# A nanobody against bacterial adenosylcobinamide kinase

The starting design is a 116-residue nanobody that lies across helices and adjoining loops of a bacterial adenosylcobinamide kinase.

Target sequence: MGFVFVTGGARSGKSELAVRLGRESGSAVTFIATATAGDAEMEERIRGHRSGRPEHWSTVDAPLALLPAIAAVSTHDFLIVDCLTLWVSNLLESGQSAGEIRALAEGTADELARRRGVVVTNEVGLGIVPANELARTFRDVLGAVNSTFAARAERSLLMVAGRTVELKQA

Starting nanobody: EVQLVESGGGQVETGGSLRLSCQASGSTSGINIMAWFRQRPGKEREFVATIMIRTGVATYGSSVKGRFTISRDNAKSTVYLQMNSLKPEDTAVYYCYAHRKTKQSWGQGTQVTVSS

The predicted pose of the binder on its target:
Amino acid sequence: MGFVFVTGGARSGKSELAVRLGRESGSAVTFIATATAGDAEMEERIRGHRSGRPEHWSTVDAPLALLPAIAAVSTHDFLIVDCLTLWVSNLLESGQSAGEIRALAEGTADELARRRGVVVTNEVGLGIVPANELARTFRDVLGAVNSTFAARAERSLLMVAGRTVELKQA
Amino acid sequence: EVQLVESGGGQVETGGSLRLSCQASGSTSGINIMAWFRQRPGKEREFVATIMIRTGVATYGSSVKGRFTISRDNAKSTVYLQMNSLKPEDTAVYYCYAHRKTKQSWGQGTQVTVSS
Repeated sequence: MGFVFVTGGARSGKSELAVRLGRESGSAVTFIATATAGDAEMEERIRGHRSGRPEHWSTVDAPLALLPAIAAVSTHDFLIVDCLTLWVSNLLESGQSAGEIRALAEGTADELARRRGVVVTNEVGLGIVPANELARTFRDVLGAVNSTFAARAERSLLMVAGRTVELKQA
Repeated sequence: EVQLVESGGGQVETGGSLRLSCQASGSTSGINIMAWFRQRPGKEREFVATIMIRTGVATYGSSVKGRFTISRDNAKSTVYLQMNSLKPEDTAVYYCYAHRKTKQSWGQGTQVTVSS
């Protein structure tokens, strides 16, 4: 029981690793997508992620309601959550406060920890501080959400250029 | 602690409509999301619809999109599920769900039966 936390930059191989873990799980797989058809960048990610997974897997679209979507799935399934990055973006765009998002993230990570699965996200905070407040808020909130999930994960992996580094508790 | 009470279930003919209600009581301050799930005969529990309580933004399961509408009345701590164009496949026990802070709460369910 437990999940793998996978973080990294864009085009790092995170989604491919998540799909591979699903195939290797030996279980029925449910893919939970947080993407919307909201912008060109999001649409490109949707196209890439969906095209790489087996057609027989169950798919749930949960751009906001990630916790209820996870809660509805059989505990025998292997879950793929792709991704926290878009989930936080969607919540901020819908008007949720940082505090509300953190509370949702805590409950969601606790639920996922009782399951088998993988969650995909982007690493943030390694670059320069953004010039505008909305971008800073997104970076700060996603960073906090990532830490929440990593703290409850069985394993944490950083993907760089298709390779992995396992992250250990500090 | 949050308690959830569903109502409005019953029997209806194919093509008919029903409206479910879920009233939250107890420590309802801080509920950020409420949802409806259902368990069809012989199936696992599945997501139907959710609503972000403060903003009213809703999301729907694919099998009900366009036919069901979730709404809320924050003054009454109540959410509704308007179910239109009902099909026999919508026959299920419908459960209310709420998330408050880090805790999840479930109702006991209400039966909806759609006859041919």

All structures and binding outcomes here are computer predictions, not measurements. Numbering is sequential along each chain, with no antibody scheme.

The binder's CDR1 rests on target A65, P68 and L104, with framework residues also covering P68. CDR2 meets target L64, G95, Q96 and E100, while CDR3 reaches L67, L104, E106 and E111. Each mutant alters the working design, the best binder so far, and is compared with it.

## CDR1 and CDR3 against the helices

Binder A35, in CDR1, only grazes target P68. Would A35D change binding? Yes, predicted binding is much weaker. The mutant has no reliable pose, perhaps because a charge is costly to bury beside proline's nonpolar ring.

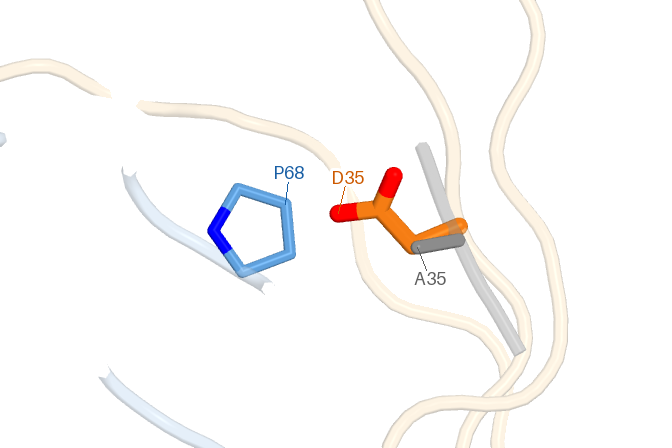
A35D beside target P68, with the old side chain gray, the new one orange and target residues blue. In every panel, a dashed line is a polar contact in that particular model; the description keeps to bonds found in a majority of the models.

Binder N32, also in CDR1, leans on target L104. Is N32K bad news for binding? Yes, the prediction worsens. No dependable placement emerges, and a long, charged lysine may be a poor partner for leucine.

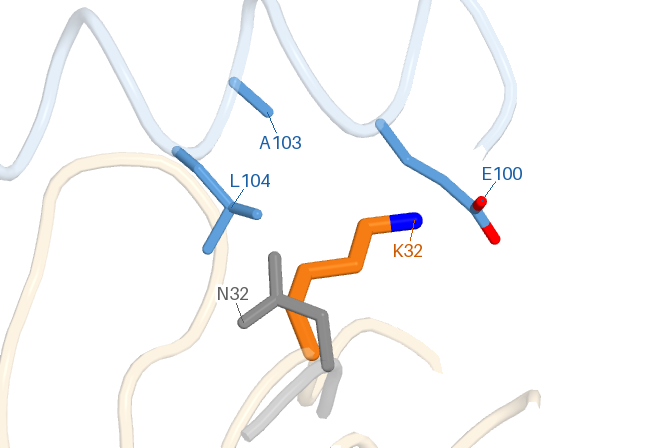
N32K with target E100, A103 and L104.

Suppose N32G is paired with Y97R in CDR3, replacing residues that touch target L104 and P68, respectively. What happens? Predicted binding falls sharply, and the pose becomes uncertain. Either losing a side chain or bringing charge to P68 could be responsible.

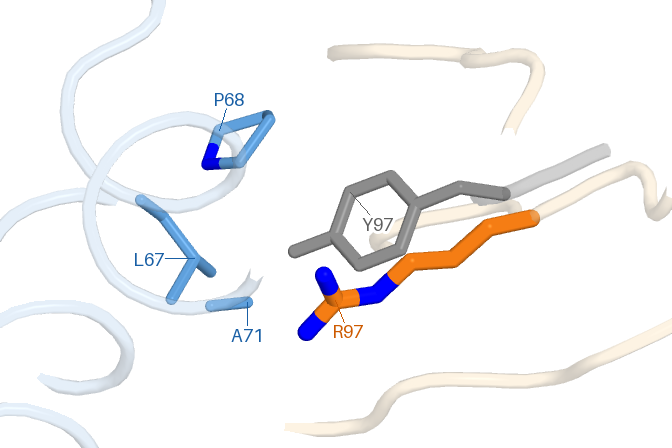
Y97R with target L67, P68 and A71.

Binder Y97 covers target P68, and its CDR3 neighbor H99 contacts target L67 and L104. Does Y97R with H99E outperform the working design? No, it is predicted to fall far short, without a trustworthy pose. Charges probably suit this nonpolar patch badly, though neither substitution is tested alone.

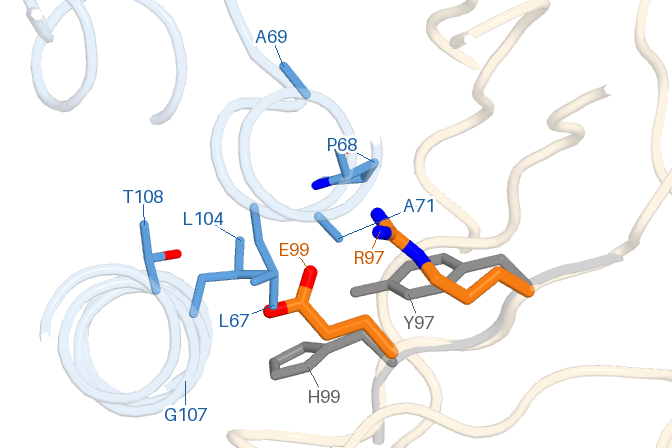
H99E and Y97R laid onto the earlier design's pose, around target L67, P68, L104 and G107.

## CDR2, CDR1 and the edges of the interface

Binder V57, in CDR2, sits against target L64. Would I regret ordering V57F? Probably, since computed binding gets worse. The binder's position is unresolved, and the ring may be too large here.

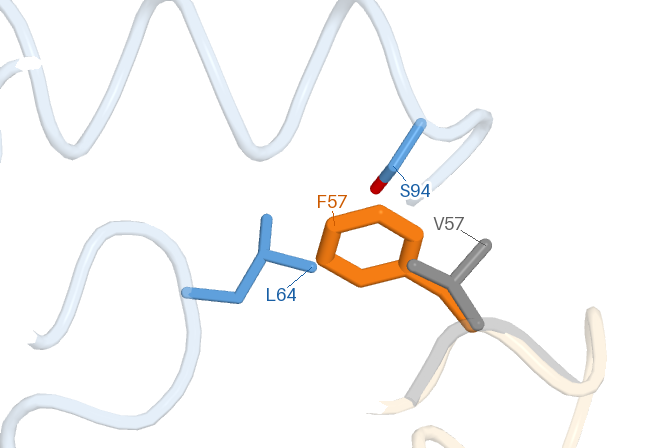
V57F laid onto the earlier design's pose, near target L64 and S94.

Would N32W, at the binder's contact with target L104, make any difference? Yes, modelled binding weakens, and no clear pose results. Tryptophan offers nonpolar surface, but perhaps more bulk than the site accepts.

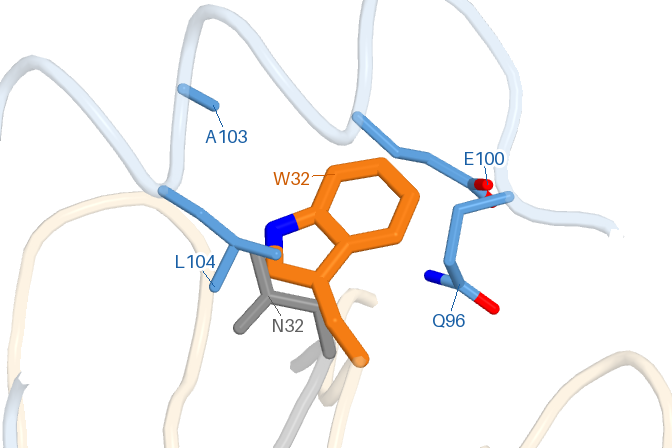
N32W with target Q96, E100, A103 and L104.

Binder M52, in CDR2, touches target L64 and Q96. Does M52W harm binding? Yes, it is expected to. The complex is poorly defined, suggesting that the double ring cannot fit where flexible methionine does.

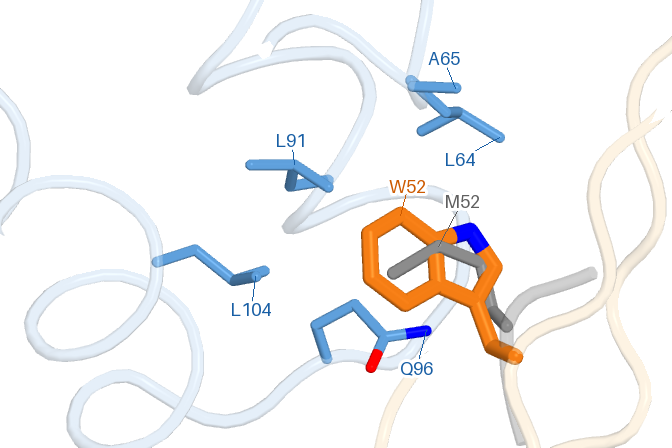
M52W with target L64, L91 and Q96.

Binder I33 contacts target A65 and P68, while binder Q104 hydrogen-bonds to target E111. What if I introduce I33A and Q104G? Predicted binding stays about level. Neither new residue keeps a consistent contact, so the original interactions seem dispensable here. The working design retains I33 and Q104.

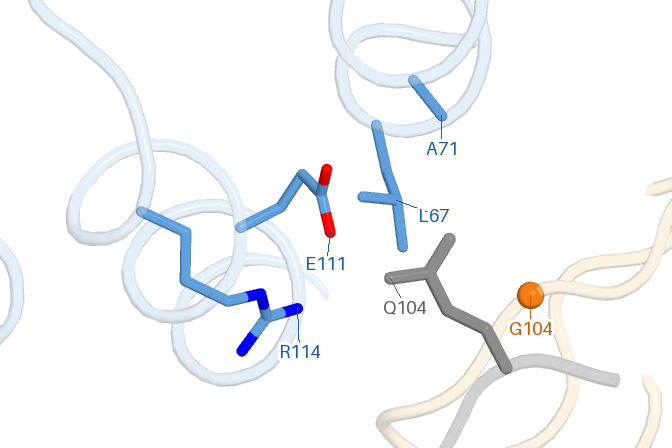
Q104G with target L67, A71, E111 and R114.

Does M52H, replacing the methionine against target L64 and Q96, beat the working design? No, its predicted binding is far poorer, with no convincing pose. Polar histidine probably cannot replace methionine's greasy contact with leucine.

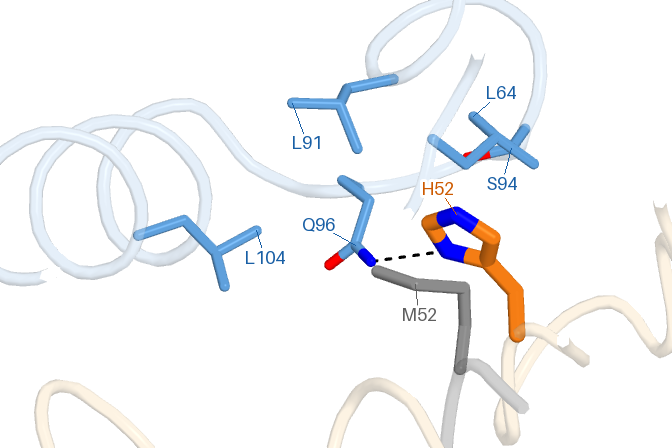
M52H with target L64, L91 and Q96.

## The surface around target L104

Binder H99 lies against target L67 and L104. Is H99F a substitution I would regret? No, predicted binding improves greatly. F99 keeps both contacts and adds target A103 and G107. Those small residues likely leave room for a flat, nonpolar ring to settle against the helix. Elsewhere, binder N32 gains a hydrogen bond to the backbone of target E100, and binder E44 leaves target S74. H99F enters the working design.

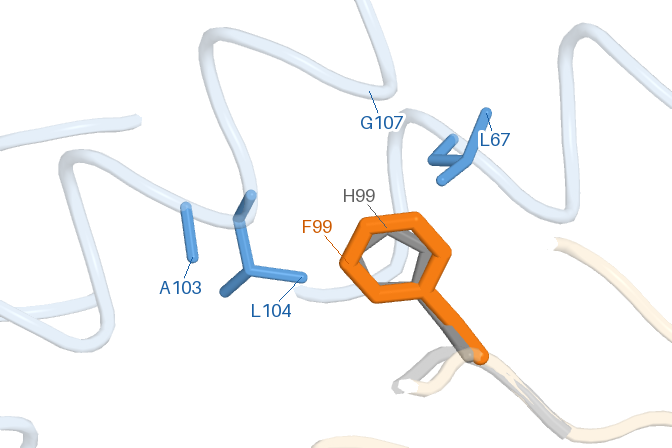
H99F with target L67, A103, L104 and G107.

Binder Y97 touches target P68, and F99 now spans target L67, A103, L104 and G107. Would Y97F with F99I alter binding? Yes, it is predicted to weaken. F97 contacts target P68 and A71, while I99 touches L67, P68 and L104 but misses A103 and G107. Binder N32 also loses its backbone hydrogen bond. Isoleucine's shorter reach is a plausible cause, though Y97F may contribute.

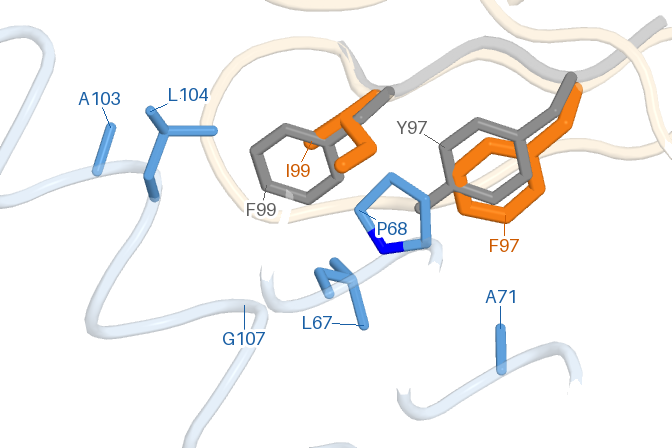
F99I and Y97F with target L67, P68, A71, A103, L104 and G107.

Binder N32 touches target L104 and hydrogen-bonds to the backbone of target E100. Is N32I bad news? No, the prediction improves. I32 gives up the hydrogen bond but nestles against both residues, and binder E44 regains target S74. Given the lysine and tryptophan results, this site seems to favor a medium-sized nonpolar side chain. N32I is carried forward.

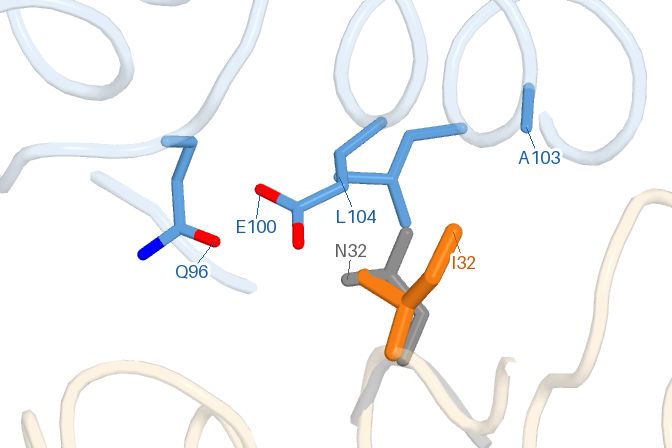
N32I with target Q96, E100, A103 and L104.

## Around target Q96 and E100

Binder R54, in CDR2, forms a salt bridge with target E100 and a hydrogen bond to the backbone of target G95. What does R54E do? Computed binding decreases. E54 hydrogen-bonds to target Q96, but loses both earlier bonds and sits near E100's like charge. Trading attraction for repulsion likely explains the decline.

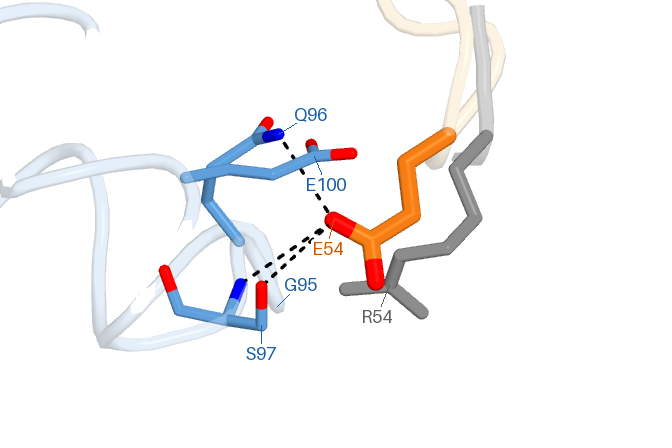
R54E with target G95, Q96, S97 and E100.

Binder M52 contacts target L64 and Q96, while K101 in CDR3 just brushes target A103. Does M52F with K101R outperform the working design? Yes, it is predicted to. F52 keeps both contacts and adds target L91, whereas R101 stays marginal. Binder F37 and F47 gain contacts with target A71 and P68, respectively, though a few others disappear. Phenylalanine, less polar than histidine and smaller than tryptophan, may fit best, but its effect cannot be separated from K101R's. Both substitutions are kept.

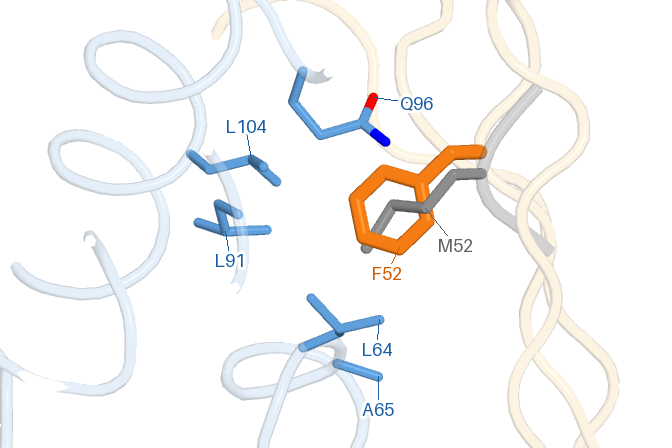
M52F with target L64, A65, L91, Q96 and L104.

Binder R54 bonds to target G95 and E100, and F99 covers target L67, A103, L104 and G107. Would I regret R54Q with F99P? Very likely, as modelled binding is much worse. Q54 touches E100 without either bond, and P99 retains only L67. Both losses probably matter, in unknown proportions.

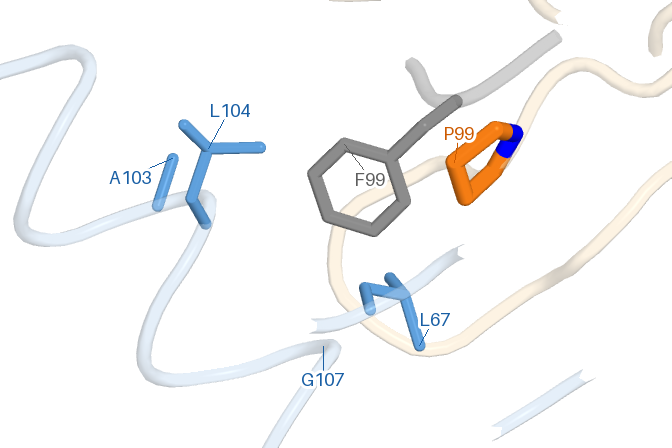
F99P with target L67, A103, L104 and G107.

Binder I32 rests against target E100 and L104. Would I32N make the binder behave differently? Yes, it is expected to bind more weakly. N32 still touches L104 and recovers the hydrogen bond to E100's backbone, while binder T55 loses its packing against target Q96. Nonpolar contact again appears worth more here than that bond.

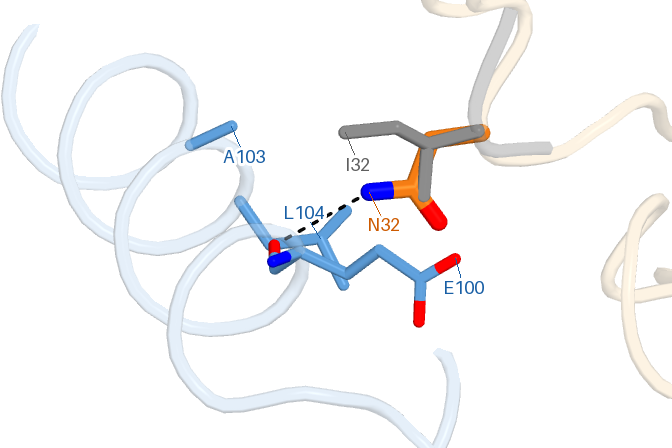
I32N with target E100, A103 and L104.

## What this target wants

The best design carries N32I, M52F, H99F and K101R. It has a confidently modelled interface and is predicted to bind far better than the start.

Final nanobody: EVQLVESGGGQVETGGSLRLSCQASGSTSGIIIMAWFRQRPGKEREFVATIFIRTGVATYGSSVKGRFTISRDNAKSTVYLQMNSLKPEDTAVYYCYAFRRTKQSWGQGTQVTVSS

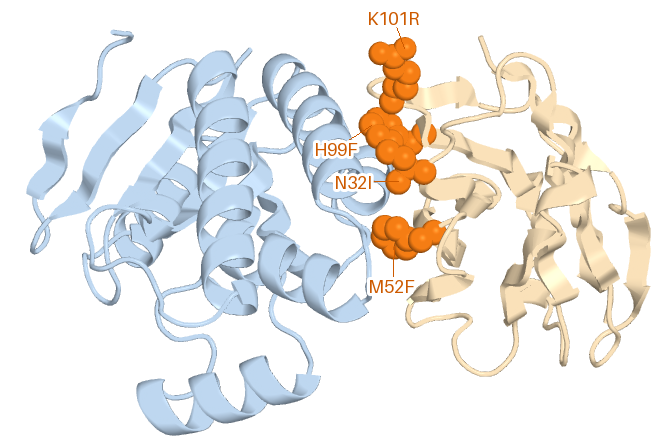
The final complex, with the target pale blue, the binder pale orange and side chains that differ from the start as orange spheres.

The predictions favor well-fitted nonpolar side chains on the target's leucine-rich surface. The clearest preference is phenylalanine at binder position 99, against target L67, A103, L104 and G107. Position 32 favors isoleucine beside target L104. Phenylalanine at 52 reaches target L64 and L91, though its benefit appears only together with K101R. At 54, arginine complements target E100 and the backbone of G95. Binder I33 and Q104 seem less important.

The predictions argue against charge near target P68, acid facing target E100, lysine at binder 32, histidine at 52, and oversized rings such as tryptophan at 32 or 52 and phenylalanine at 57.